Student: The residue that catches my eye at this site is an arginine, separated from a second arginine by a single proline. It belongs to the target, an NTP pyrophosphohydrolase from Cryobacterium.

The target sequence is: MTQLVSAVAAAALGVRPRQVSVNLADAEGRLDLTVRVPLRVLPPEWAAAADAGDEPNDPARTEPAQRQIRSRVAELSGSEIGRVTVRLTQARIHLPGRTP

The starting minibinder, 77 residues long, is: MSLSEMIEDGKRELRRYAKYMSPSARKNYEDVLDFLEEYLKENGDADSGAARAIMIVLGEFMQKLLAEAKAKAAAAQ

Predicted structure:
Amino acid sequence: MTQLVSAVAAAALGVRPRQVSVNLADAEGRLDLTVRVPLRVLPPEWAAAADAGDEPNDPARTEPAQRQIRSRVAELSGSEIGRVTVRLTQARIHLPGRTP
Amino acid sequence: MSLSEMIEDGKRELRRYAKYMSPSARKNYEDVLDFLEEYLKENGDADSGAARAIMIVLGEFMQKLLAEAKAKAAAAQ
Repeated sequence: MTQLVSAVAAAALGVRPRQVSVNLADAEGRLDLTVRVPLRVLPPEWAAAADAGDEPNDPARTEPAQRQIRSRVAELSGSEIGRVTVRLTQARIHLPGRTP
Repeated sequence: MSLSEMIEDGKRELRRYAKYMSPSARKNYEDVLDFLEEYLKENGDADSGAARAIMIVLGEFMQKLLAEAKAKAAAAQ
């Protein structure tokens, strides 16, 4: 299952499957998905479209990918998918006194 | 088509078009092949719904990566 999710996410984001980290949580027959992708490996198209100076993990930036991944995984696996979270890691954060 | 046949075809196309592929496209293609080979070793040539889904998604991705190389090869003849 994690391999299928990695494949779907890689194709959706235009990155290599090895660059995608997937966590699954099974809660009473539903699958919650957490997909982590390094921000700096995203294609220029994604960076240009999501050129926000605020937060890389802004829901408005990640929601389209979350929807696409949910739809494709549900369609291809036949599993009931619960929460899908896409997290962009190694974000550029300027917060003194915190470890990102 | 079986997963093993897909992998062999993918390797054949990589050898044919590698010199026309950008470094990033070639790395992506090779990583997809590695992913599929690991899957084959762990699961065999099983005809499962999960295997078919992976082949569909990654097959489309691989064709996208080859498209530019095929265009370059045609332009270079």

Tutor: Bear in mind that every structure and binding effect here is computed, not measured.

Student: What does A53Y, in the binder's third helix, do to the strength of the complex?

Tutor: It is predicted to weaken it. A methyl group gives way to a large aromatic ring, but neither design can be placed reliably on the target, so contacts cannot explain the loss. The starting design remains the running best.

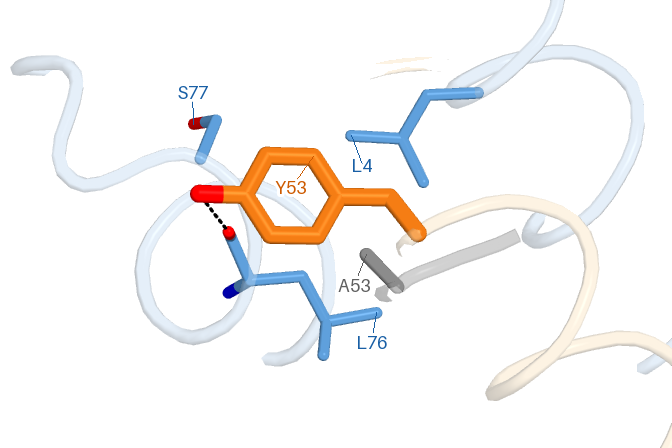
A53Y with target L4, L76 and S77, showing the old side chain in gray, the new one in orange and the target's residues in blue. Only one of the repeated predictions is pictured each time, with dashes for its possible hydrogen bonds; the discussion ignores those that don't recur across predictions.

Student: Is binding enhanced by F61Y, further along that helix?

Tutor: Yes, predicted binding is greatly enhanced. With phenylalanine the binder has no settled position. Y61 rests against target A10, A11 and G14 and hydrogen bonds to the backbone of target V15. Those small residues probably leave room for a ring, while the added hydroxyl fixes it in place. This mutant becomes the running best.

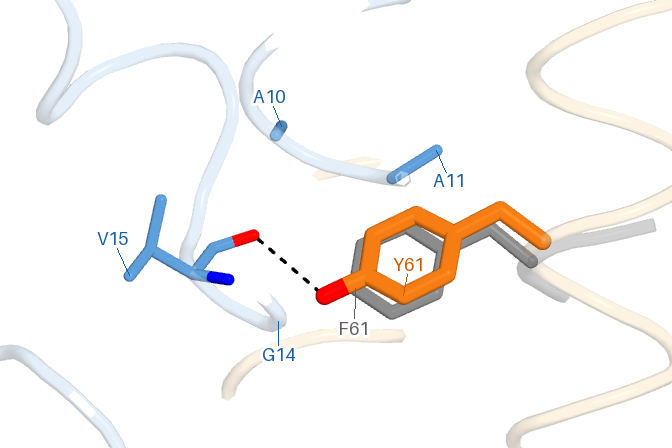
F61Y with target A10, A11, G14 and V15.

Student: Does D31A, in the second helix, improve complementarity at the interface?

Tutor: No, modelled binding worsens sharply. D31 lies against target R16, P17 and R18, forming both a salt bridge with R18 and a hydrogen bond to its backbone. Alanine can make neither bond, which may be why the mutant has no dependable binding mode. D31 stays.

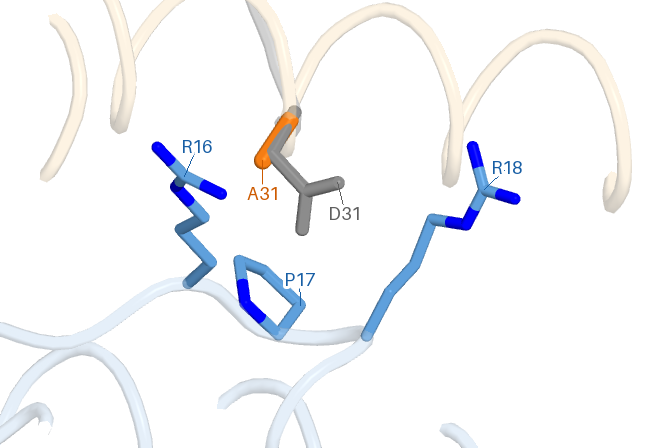
D31A laid onto the earlier design's pose, with target R16, P17 and R18.

Student: Does I54T, in the third helix, hurt or help?

Tutor: It hurts predicted binding. I54 sits against target Q3 and L4, whereas the smaller, more polar threonine only grazes those two and A7. Elsewhere, binder D31, F35 and E42 lose their respective contacts with target P17, S6 and Q3. The isoleucine's hydrophobic bulk seems to help seat both helices, and it is kept.

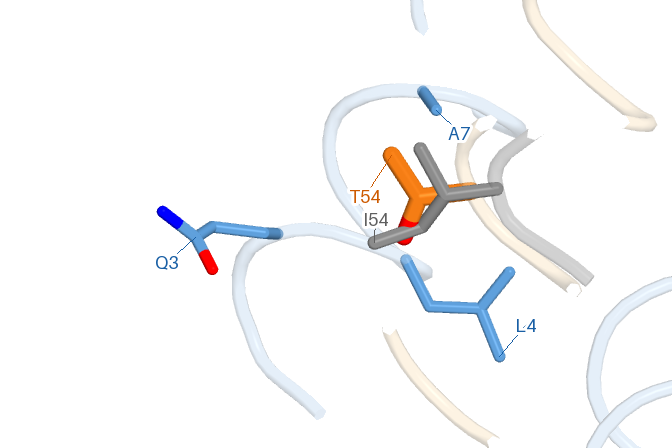
I54T with target Q3, L4 and A7.

Student: Where does I56Y, on the same helix, land relative to the running best?

Tutor: On par, by prediction. Isoleucine and tyrosine both just brush target R72 and L76, suggesting an edge position where a ring fits but adds little. The substitution is not carried forward.

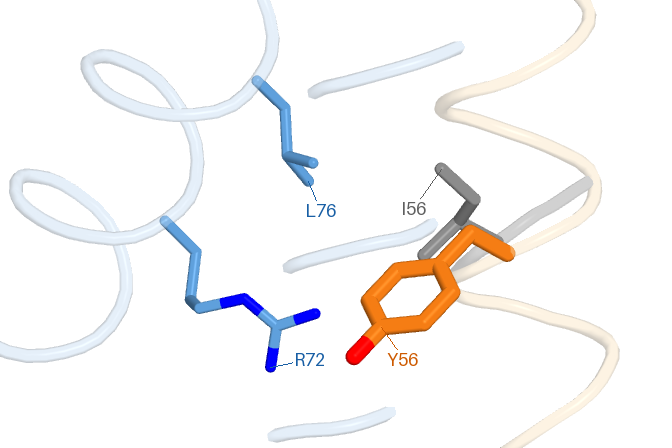
I56Y with target R72 and L76.

Student: What do E38Y in the second helix and L58F in the third do together to the strength of the complex?

Tutor: They are expected to weaken it severely. E38 forms a salt bridge with target R18, and L58 packs against target A7. With both aromatics present, no reliable arrangement emerges. The lost charge, crowding near A7, or both could be responsible, and neither substitution is kept.

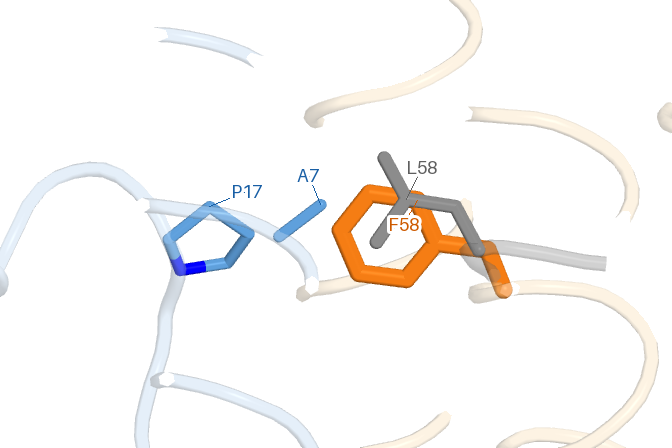
L58F with target A7 and P17.

Student: Is binding enhanced by E38Q paired with K64M, in the third helix?

Tutor: No, computed binding is diminished. Neutral Q38 gives up the salt bridge to target R18 and finds no lasting partner, while position 64 skims target A11 as either lysine or methionine. Binder D31 also loses touch with target P17, and binder F35 with target S6. The missing charge is a plausible cause, though this pair cannot prove it. The running best is unchanged.

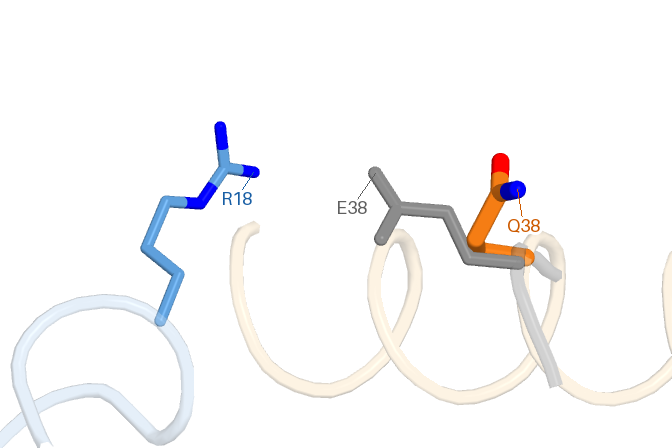
E38Q with target R18.

Student: Does D31W improve the fit to the target?

Tutor: No, predicted binding becomes far worse. The aspartate's salt bridge and backbone hydrogen bond with target R18 are gone, and the binder no longer docks convincingly. Since both small alanine and large tryptophan fare badly, the position appears to need the carboxylate, and D31 is retained.

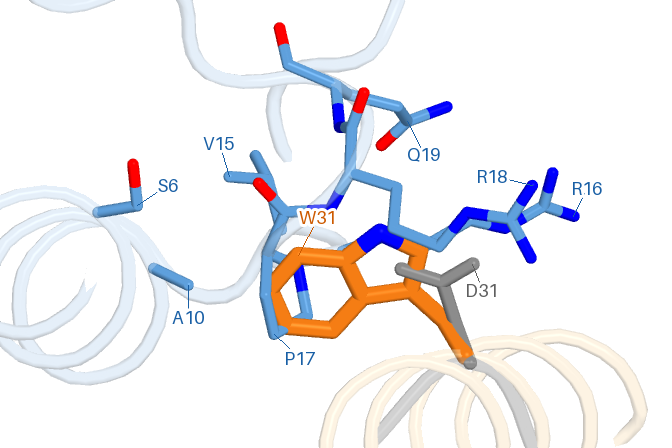
D31W laid onto the earlier design's pose, with target S6, A10, V15, R16, P17, R18 and Q19.

Student: Tell me whether K27R with D34E, both in the second helix, hurts or helps.

Tutor: The pair helps, according to the prediction. Like the lysine, R27 lies against target R16 despite their shared positive charge. Like the aspartate, E34 packs against target R18 and forms a salt bridge with it. Glutamate's longer reach might ease that pairing, but the unchanged contacts do not explain the gain or assign it to either substitution. Both enter the new running best.

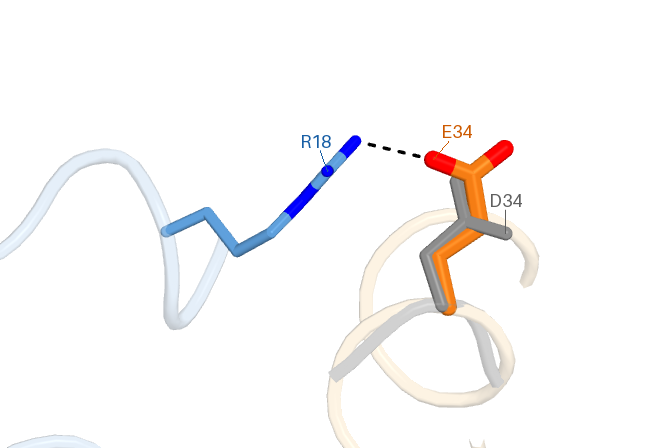
D34E with target R18.

Student: Where does E42Q, later in the second helix, land against that design?

Tutor: About level in predicted binding. Glutamate and glutamine each hydrogen bond to target Q3, and since that partner is neutral, the charge is probably dispensable. The running best keeps E42.

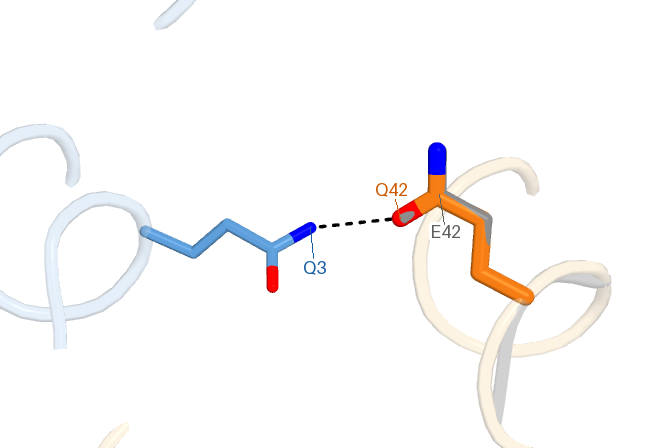
E42Q with target Q3.

Student: What happens to the strength of the complex with N28Q in the second helix and V57M in the third?

Tutor: It is predicted to fall steeply. N28 hydrogen bonds to the backbone of target G14, and V57 nestles against target A7 and V8. The double mutant has no trustworthy placement. Both new side chains are longer and may overshoot these close contacts, but their effects cannot be separated. Neither is adopted.

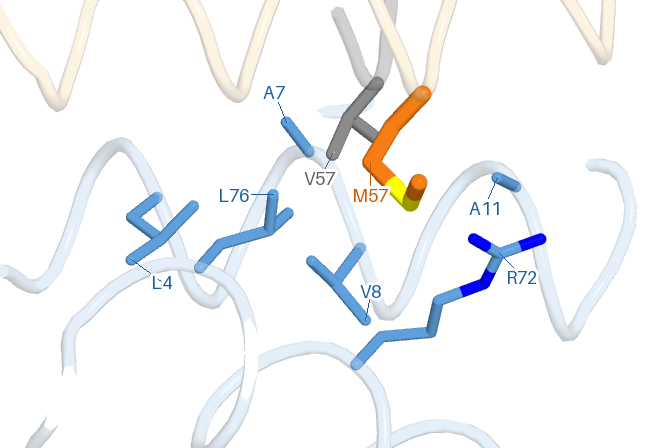
V57M with target L4, A7, V8, A11, R72 and L76.

Student: Is binding enhanced by N28M alone?

Tutor: No, modelled binding is greatly diminished. Methionine packs against target V15 and R16 but cannot replace the hydrogen bond to G14. Binder D31 gains a salt bridge with target R16, yet loses its packing against P17 and R18 and its bond to the R18 backbone. The short amide of N28 seems to keep this region aligned, and it stays.

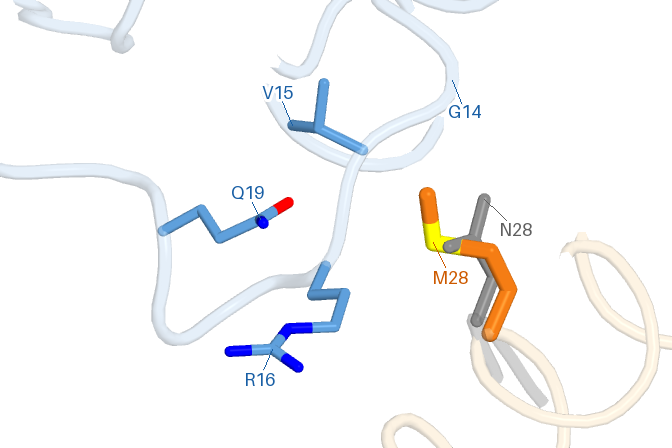
N28M with target G14, V15, R16 and Q19.

Student: Does Y61E, back in the third helix, improve complementarity?

Tutor: No, computed binding is much worse. Tyrosine covers target A10, A11 and G14 and bonds to the V15 backbone, while glutamate hardly reaches A11. Binder N28 and D31 also lose their hydrogen bonds to the target backbone, and D31 its contact with target P17. Given the phenylalanine result, this patch appears to want ring and hydroxyl together. Y61 remains.

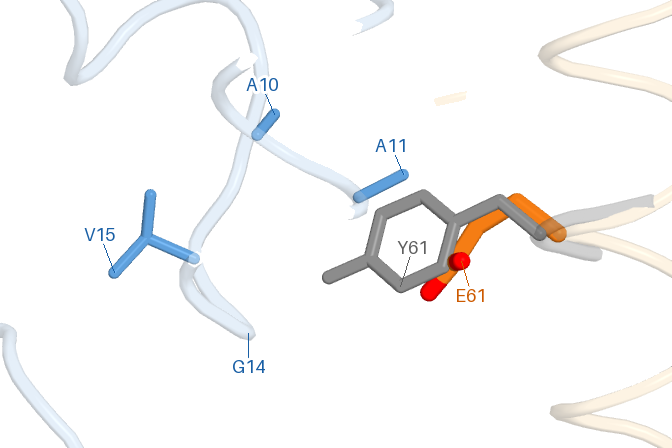
Y61E with target A10, A11, G14 and V15.

Student: Does A50E, early in the third helix, hurt or help?

Tutor: It helps predicted binding. Alanine makes no consistent contact, whereas glutamate reaches the backbone of target M1 and forms a hydrogen bond. That probably adds a tether at the start of the target chain. This mutant is now the running best.

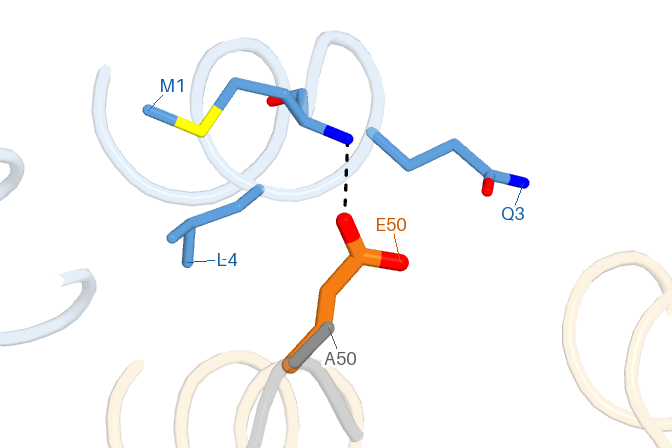
A50E with target M1, Q3 and L4.

Student: Where does V57K land relative to it?

Tutor: Far below, in the predictions. Valine fits against target A7 and V8, but with lysine the complex has no well-defined arrangement. A long, charged side chain is presumably costly to bury against that nonpolar surface. V57 is kept.

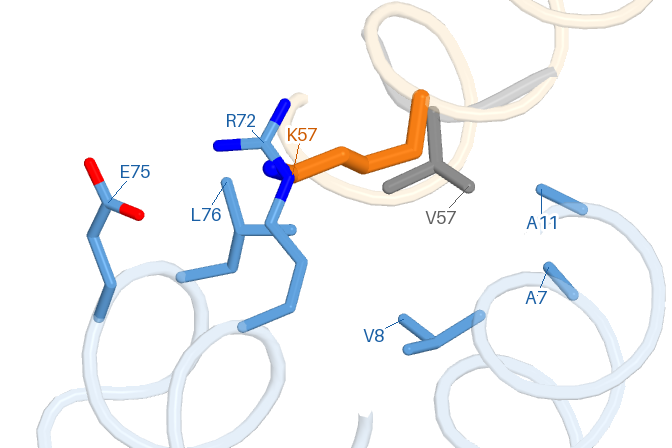
V57K laid onto the earlier design's pose, with target A7, V8, A11, R72, E75 and L76.

Student: What does R27N, in the second helix, do to the strength of the complex?

Tutor: Nothing notable is predicted. Asparagine removes the positive charge near target R16 but makes only glancing contact with it, so that repulsion seems to cost little. R27 stays in the running best.

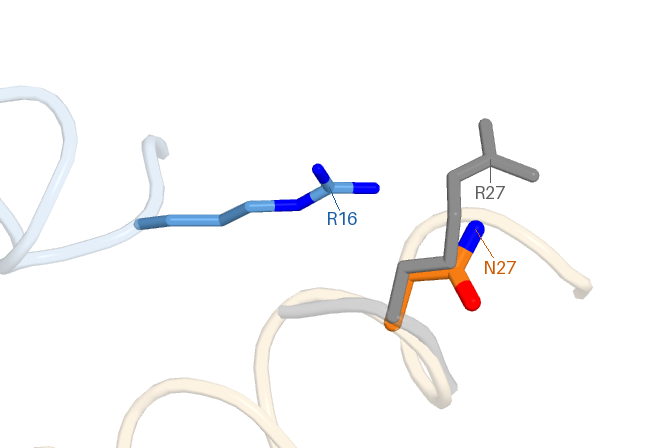
R27N with target R16.

Student: Which design ranks highest overall?

Tutor: The one carrying K27R, D34E, A50E and F61Y. It is predicted to bind far better than the start, with a confidently modelled interface.

Its sequence is: MSLSEMIEDGKRELRRYAKYMSPSARRNYEDVLEFLEEYLKENGDADSGEARAIMIVLGEYMQKLLAEAKAKAAAAQ

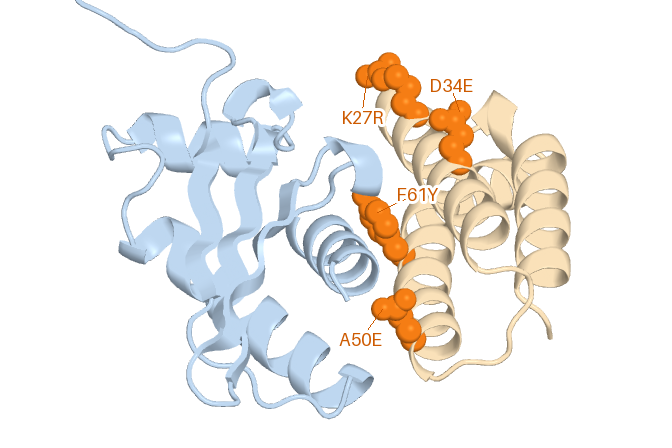
The whole final complex, with the target pale blue, the binder pale orange and the side chains that differ from the start as orange spheres.

Student: So what does this target want from a binder?

Tutor: The predictions favor two helices with different jobs. The binder's second helix surrounds target R18 with acids at 31, 34 and 38, and the aspartate at 31 also bonds to the target backbone. Asparagine at binder position 28 holds the backbone of target G14. Binder V32, F35 and Y39 add packing, though no mutant tests them.

On the third helix, the predictions favor tyrosine at 61 over the target's small residues, and aliphatic side chains such as I54, V57 and L58 along the target's first helix. Glutamate at 50 reaches the backbone of target M1. Binder positions 27, 42 and 56 tolerate the alternatives tried.

They argue against removing acids around target R18, trading backbone hydrogen bonds for hydrophobic bulk, and placing tyrosine at binder position 53, threonine at 54, or a charge at 57 or 61.